# Fitting a minibinder to a strand and helix of a Clostridioides difficile amidase

An exposed β-strand beside a helix poses a double chemical problem: the strand offers backbone groups that need hydrogen-bond partners, while the helix presents hydrophobic patches among charged side chains. A 64-residue minibinder meets such a site here, on the N-acetylmuramoyl-L-alanine amidase of Clostridioides difficile. All structures and binding outcomes below are computational predictions, and none comes from an experiment.

Target sequence: FTSIHYNASDTTGHGVEVFYKLKDKNGGTTKTVATNILNRILEKFKLTNRGIKTRVLPSDSTKDYLYVLRSNDMPAVLVECAFLDNENDMSLINSSAKVKEMGTQIGKGIEDSLK

Starting binder: MSRSIVAEARTPLPNHDSPVRIELRIEPTEDGLRYFLIYRDKDGELVEKEYESLEEIGEVYEEN

Structure prediction before any mutation:
Amino acid sequence: FTSIHYNASDTTGHGVEVFYKLKDKNGGTTKTVATNILNRILEKFKLTNRGIKTRVLPSDSTKDYLYVLRSNDMPAVLVECAFLDNENDMSLINSSAKVKEMGTQIGKGIEDSLK
Amino acid sequence: MSRSIVAEARTPLPNHDSPVRIELRIEPTEDGLRYFLIYRDKDGELVEKEYESLEEIGEVYEEN
Repeated sequence: FTSIHYNASDTTGHGVEVFYKLKDKNGGTTKTVATNILNRILEKFKLTNRGIKTRVLPSDSTKDYLYVLRSNDMPAVLVECAFLDNENDMSLINSSAKVKEMGTQIGKGIEDSLK
Repeated sequence: MSRSIVAEARTPLPNHDSPVRIELRIEPTEDGLRYFLIYRDKDGELVEKEYESLEEIGEVYEEN
């Protein structure tokens, strides 16, 4: 089994971040999507803003670290909504209603990107 | 339609021991947007459910 974190080597993180594809680092669709999603989340949740990010595969710096980004031809991003081991983050998303609100804000970010 | 946008979210849930991965896919069509949630159920099976709007997802938000 393998646990997948947004940052497997970082154990002190808190807040929200959105990873986008490496190919769009200088601009592009997934960078815009990540930006719009992050902005929508921060409008409703008092999470620390960790920004939008790319991350390379340690064994090959031309490839995205995250499998969903590396393996998916569609524009794709990964949202780390909160950190499991952070009590403040957990208090902000610890109910089904707050989880659905997070999903709604992610969806609105995508809609903003399609307009 | 050729361009859906996918966001995979990792979020802790109250009833789970570890973060849950939820994929939101929005597909533009000539008549509007189609909304899909993809997640794994309690048996580990991949489930895809279509919603008519973001409002359906947000209804619980408005009640809380």

The binder's first strand pairs with the target backbone from Pro75 to Cys81. Its second and third strands and its helix face the target helix running from Ser96 to Leu114. Each round mutates the working design, the best variant so far, and is judged against it.

## The helix face and the paired strand

Round 1 logs I57P, and predicted affinity for the target worsens. Ile57, in the binder's helix, only grazes target Gly103 and Thr104, and the variant has no reliable docked position. With so little direct contact at stake, the likely trouble is the fold, since proline lacks the amide hydrogen that a helix needs.

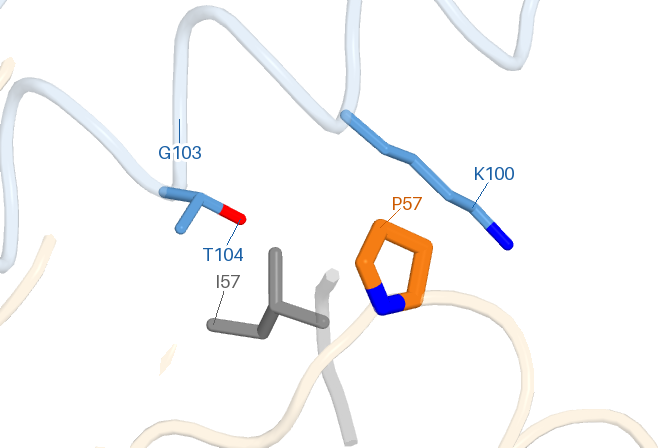
I57P, laid onto the earlier pose, with the old side chain gray, the new one orange and target Lys100, Gly103 and Thr104 blue. Dashes in these pictures mark polar contacts in a single prediction; the discussion ignores those that don't recur across predictions.

In round 2, modelled binding under A7I and L33N is impaired. Binder Ala7, on the first strand, lightly touches target Ile37, Val77, Ile106 and Ile110, while binder Leu33, on the third, rests against target Glu111 and Leu114. No convincing complex emerges. Isoleucine may crowd the first site, or asparagine may be too polar for the second.

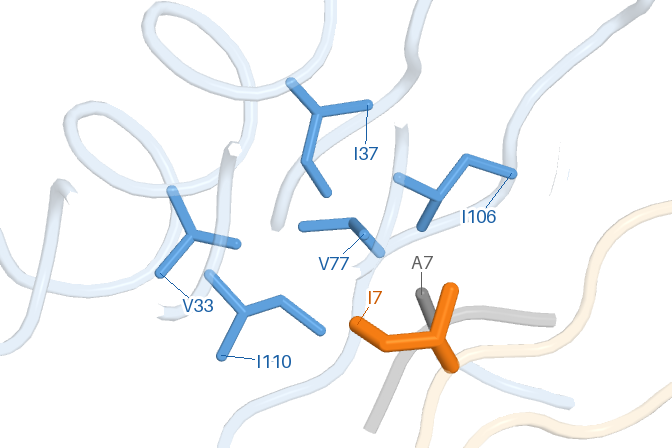
A7I among target Val33, Ile37, Val77, Ile106 and Ile110.

Round 3 combines L24P and Y61E, which weaken predicted binding. Leu24, on the binder's second strand, covers target Ile106 and Ile110, whereas Tyr61, in its helix, has no consistent partner. The variant cannot be placed with confidence. Proline would both remove a hydrophobic contact and disturb the strand, though the glutamate may contribute too.

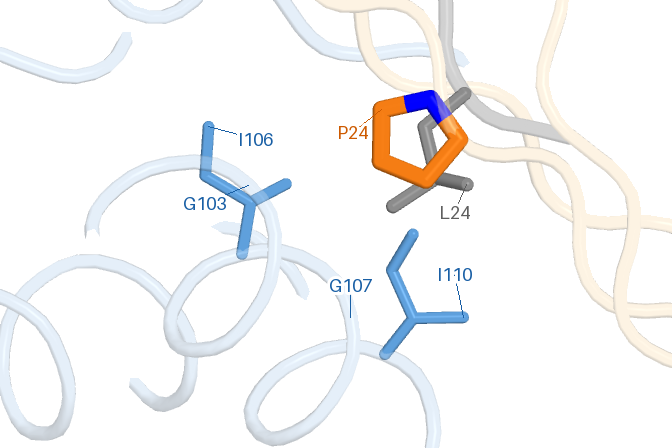
L24P beside target Gly103, Ile106, Gly107 and Ile110.

With P12S and I57Q in place in round 4, computed binding falls. The binder's loop residue Pro12 sits against target Leu84, Met90 and Ile93, and its Ile57 lies at the fringe of the target helix. Both become polar, plausibly at a cost in hydrophobic packing, but the docking is too uncertain to show new contacts.

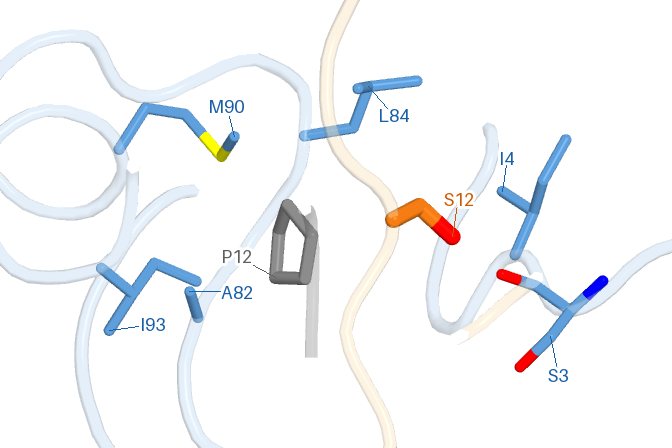
P12S near target Ala82, Leu84, Met90 and Ile93.

When introduced in round 5, V6M and R10G impair predicted binding. Binder Val6 touches target Met74 and pairs with the backbone of target Pro75 and Val77. Binder Arg10 pairs with target Val79 and Cys81 and forms a salt bridge to Glu80. The variant finds no dependable pose. Glycine cannot keep that bridge and probably loosens the strand, although methionine's share is unknown.

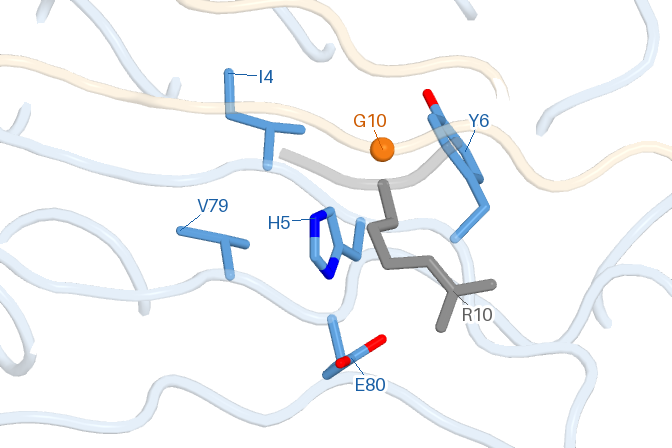
R10G with target Ile4, His5, Tyr6, Val79 and Glu80.

Round 6 brings L13V and I26Y, and expected affinity worsens. Leu13, in the binder's loop, meets target Val99, and Ile26, on its second strand, lies over target Gly107 and Ile110. A glycine lets a partner come very close to a helix, so tyrosine may be too large here, but there is no trustworthy pose to check this against. The starting sequence remains the working design.

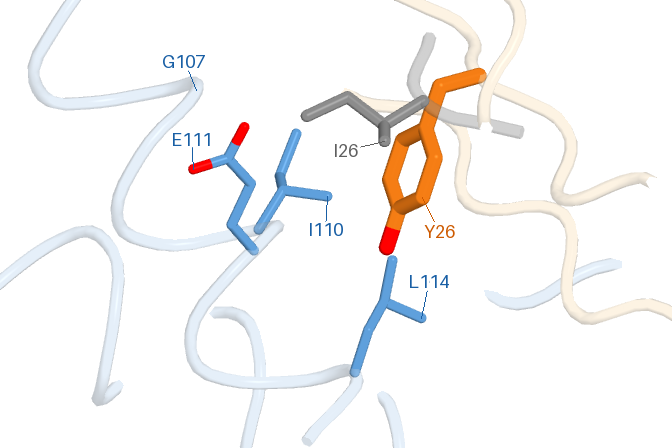
I26Y opposite target Gly107, Ile110, Glu111 and Leu114.

## The first strand and the target's C-terminal end

In round 7, predicted binding under E8F and P28K is improved. Binder Phe8 keeps the glutamate's backbone hydrogen bonds to target Val77 and Val79 and its contact with Val68, and adds Leu78. An aromatic ring seems better suited than a carboxylate to these aliphatic neighbours.

On the binder's second strand, Pro28 only brushes target Leu114, whereas Lys28 lies against it and hydrogen-bonds to its backbone. Binder Leu24 loses touch with target Ile106. Either mutation could account for the gain, and both enter the working design.

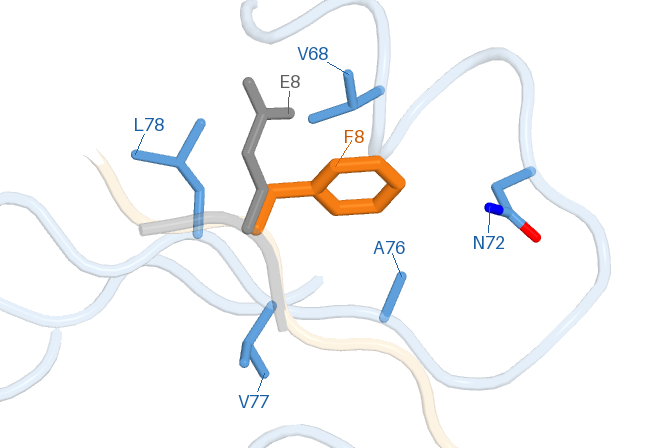
E8F beside target Val68, Asn72, Ala76, Val77 and Leu78.

In round 8, L54Q weakens modelled binding. Leu54, in the binder's helix, lies across target Gly107, Lys108 and Glu111. Glutamine still rests on the first two and hydrogen-bonds to Glu111 and the Lys108 backbone. Elsewhere, binder Leu24 regains target Ile106, and the salt bridge to target Lys100 passes from binder Glu62 to Glu59. The new hydrogen bonds presumably fail to repay the cost of stripping water from an amide where leucine already fits.

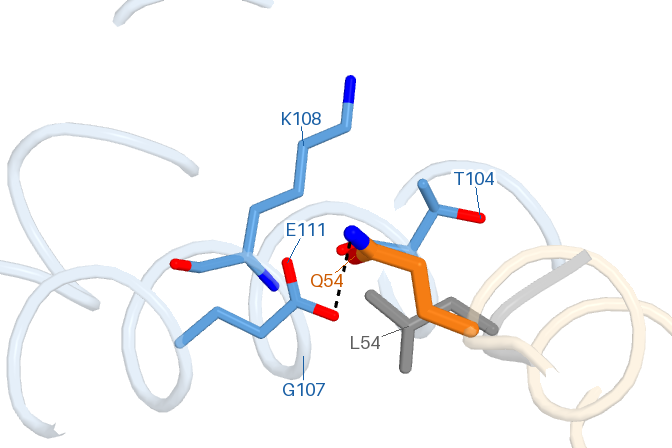
L54Q against target Thr104, Gly107, Lys108 and Glu111.

With R3M and R25M in place in round 9, predicted binding falls. Near the binder's N-terminus, Met3 settles onto target Leu114, which arginine only skims, and on the second strand Met25 keeps the contact with target Met74. Binder Pro19, Leu24 and Tyr61 pick up target Leu84, Ile106 and Gly103 respectively, while binder Arg10 stops packing against target Glu80. These contacts do not explain the decline.

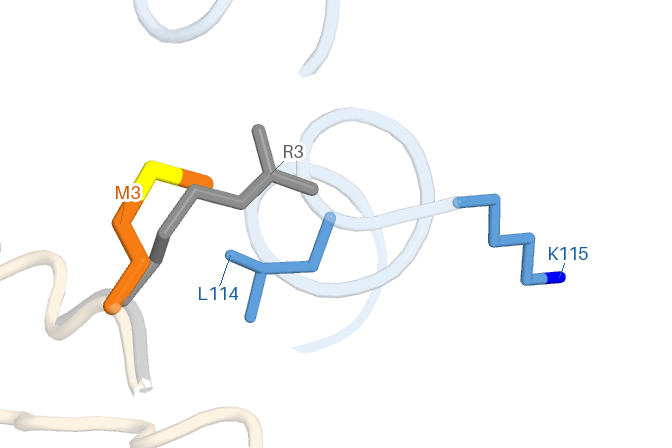
R3M next to target Leu114 and Lys115.

When introduced in round 10, I5F and A7F severely impair computed binding. Binder Ile5 nestles among target Val33, Ile110 and Leu114, and binder Ala7 points the same way from the first strand. No credible complex results. Two rings probably overfill the space between the target's strand and helices, however well their hydrophobicity matches it.

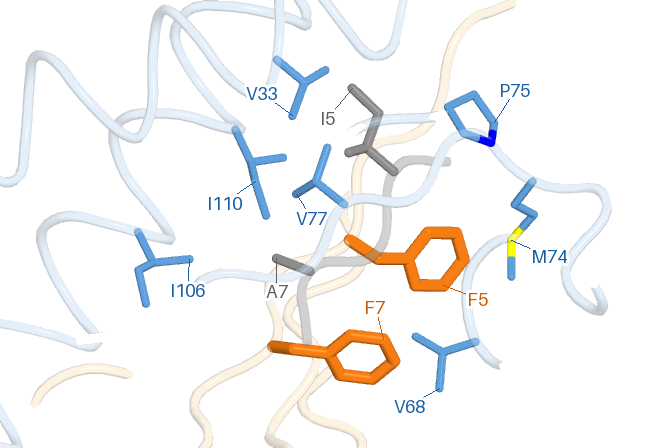
I5F and A7F, laid onto the earlier pose, with target Val33, Val77, Ile106 and Ile110 among their neighbours.

## The binder's helix and loop

Round 11 logs Y61L, and predicted affinity improves greatly. In the working design, binder Tyr61 now leans on target Lys100. Leucine meets target Val99 instead, and binder Leu24 recovers target Ile106. The gain belongs to this mutation alone, perhaps because a compact, helix-favouring side chain against valine lets the surfaces seat better. Leu61 is carried forward.

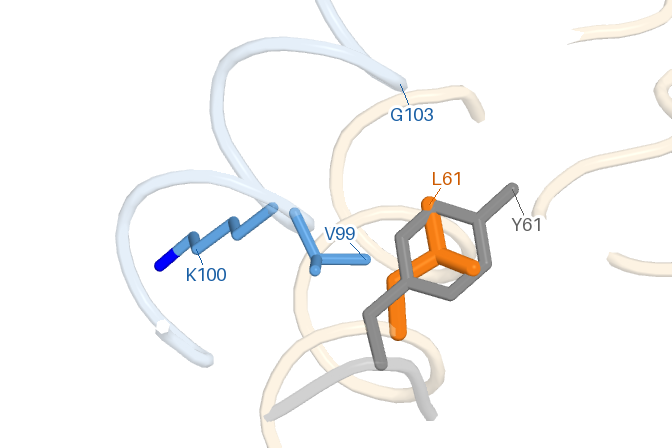
Y61L near target Val99, Lys100 and Gly103.

In round 12, modelled binding under P12H and L54E is impaired. The binder shifts on the target. Its Pro12, by now against target Glu80, Cys81 and Ala82, gives way to a histidine that touches target His5, Tyr6 and Leu84 and hydrogen-bonds to Tyr6. Binder residue 54 leaves target Gly107, Lys108 and Glu111 for Ala97 and a hydrogen bond to Ser96.

Binder Leu24, Arg25 and Ile26 lose target Ile106, Met74 and Gly107 respectively. Repulsion between the new glutamate and target Glu111 could drive the move, though the histidine may also pull on the loop.

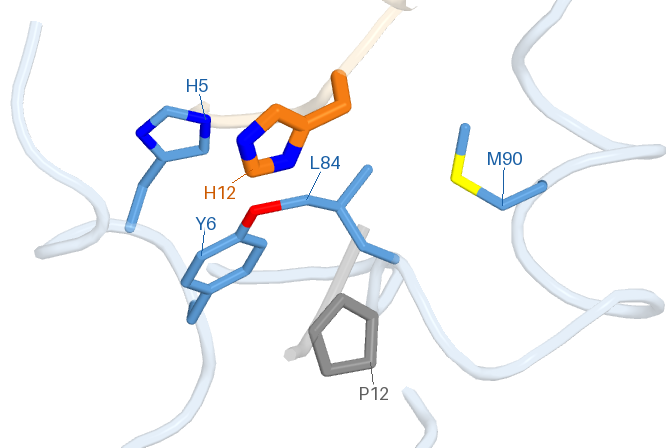
P12H, with the old binder laid onto the new pose, beside target His5, Tyr6, Leu84 and Met90.

## Both faces of the paired strand

In round 13, A7Y with T11L sharply weakens predicted binding. Binder Tyr7 presses on target Ile106 and Ile110, which alanine scarcely reaches. Binder Leu11 rests on target Cys81, replacing threonine's hydrogen bond to that residue's backbone. The pose moves, and binder Arg3, Val6 and Arg10 lose target Leu114, Ala76 and Leu78 respectively. Losses spread along the strand suggest that added bulk is levering it out of place.

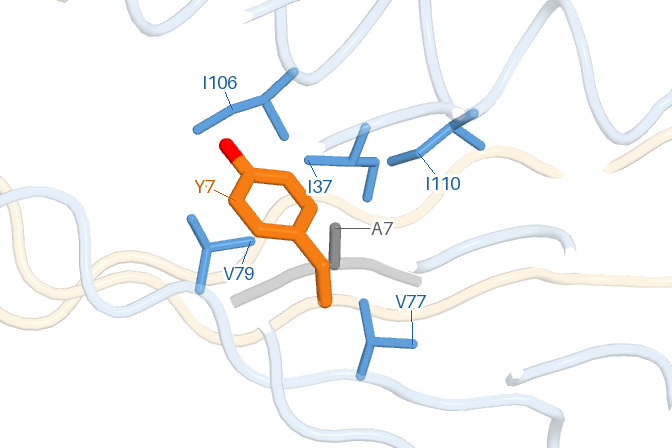
A7Y among target Ile37, Val77, Val79, Ile106 and Ile110.

With V6I and L24V in place in round 14, computed binding falls steeply. Binder Val6 contacts target Met74 and Ala76 alongside its backbone pairing, and binder Leu24 reaches target Ile106 and Ile110. Each mutation changes size by just one carbon, yet the variant has no well-defined pose. Valine may fall short of the helix, or isoleucine may sit poorly on the strand.

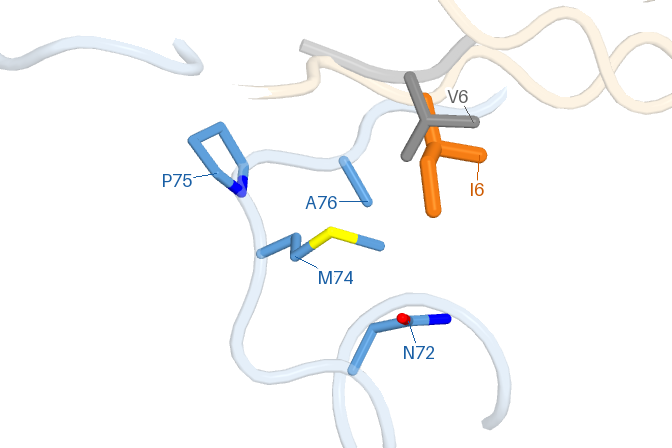
V6I beside target Asn72, Met74, Pro75 and Ala76.

When introduced in round 15, F8L and R10V strongly impair predicted binding. Both positions keep their backbone hydrogen bonds. Binder Leu8 holds target Leu78 but loses Val68, and binder Val10 gives up target Leu78 and Glu80, salt bridge included. Binder Val6 and Pro12 also lose target Ala76 and Glu80 respectively, although binder Ser4 gains target Met74. Strand pairing apparently needs support from side chains long enough to reach across it.

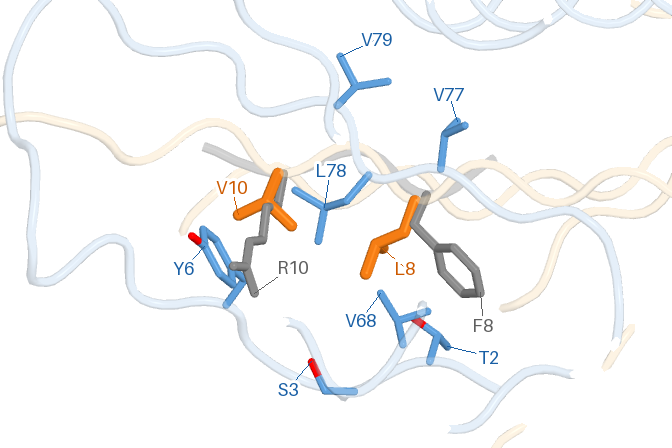
F8L and R10V with target Tyr6, Val68, Val77, Leu78 and Val79.

Round 16 brings S4R and T11L, and expected affinity improves. Binder Ser4 hardly reaches target Met74 and Pro75, whereas Arg4 lies against Met74. Binder Leu11 trades threonine's hydrogen bond to target Cys81 for hydrophobic contact with target Val99 and Met102. Binder Ile5 adds target Ser113, and binder Pro12 gains target Met90 and Ile93. In exchange, binder Arg3 loses target Leu114, and binder Arg10 loses target Leu78 and its backbone bond to Val79.

The added burial seems to outweigh those losses, and both mutations are kept, though neither is tested alone. Since T11L is accommodated here, A7Y becomes the likelier culprit in round 13.

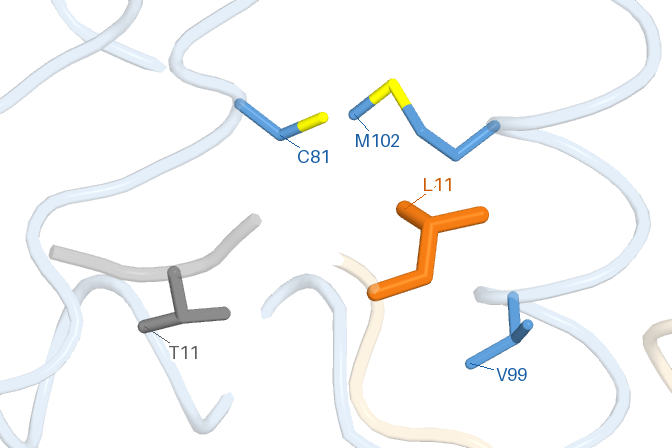
T11L, with the old binder laid onto the new pose, near target Cys81, Val99 and Met102.

## The whole interface

The best design of the series carries S4R, E8F, T11L, P28K and Y61L, and it is predicted to bind far better than the start, with a confidently modelled interface.

Final binder: MSRRIVAFARLPLPNHDSPVRIELRIEKTEDGLRYFLIYRDKDGELVEKEYESLEEIGEVLEEN

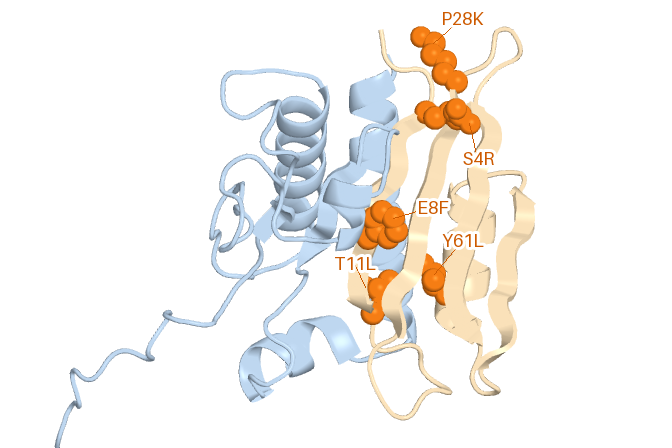
The final complex, with the target pale blue, the binder pale orange and the side chains that differ from the start as orange spheres.

The predictions favour a binder strand that pairs with target Pro75, Val77 and Val79 through Val6 and Phe8. On one face of that strand, they favour an aromatic at position 8 spanning target Val68 and Leu78, and an arginine at 10 for target Glu80. On the other, they favour isoleucine at 5 and a small residue at 7, with leucine at 11 reaching target Val99 and Met102. Binder Pro12 continues that packing onto target Met90 and Ile93.

Toward the target helix, the preference is for aliphatic side chains at binder positions 24, 26, 33, 54 and 61, with the clearest evidence for leucine at 54 and 61, each tested alone. Polar contacts border this patch: binder Lys28 bonds to the backbone of target Leu114, binder Tyr35 to target Glu111, and binder Glu55 and Glu62 to target Lys100.

The predictions disfavour proline at binder position 57 and a polar residue at 54. With less certainty, because the mutations come in pairs, they also disfavour bulk at 7, rings at 5 or 26, polar replacements at 12 or 33, and shorter side chains at 8, 10 or 24.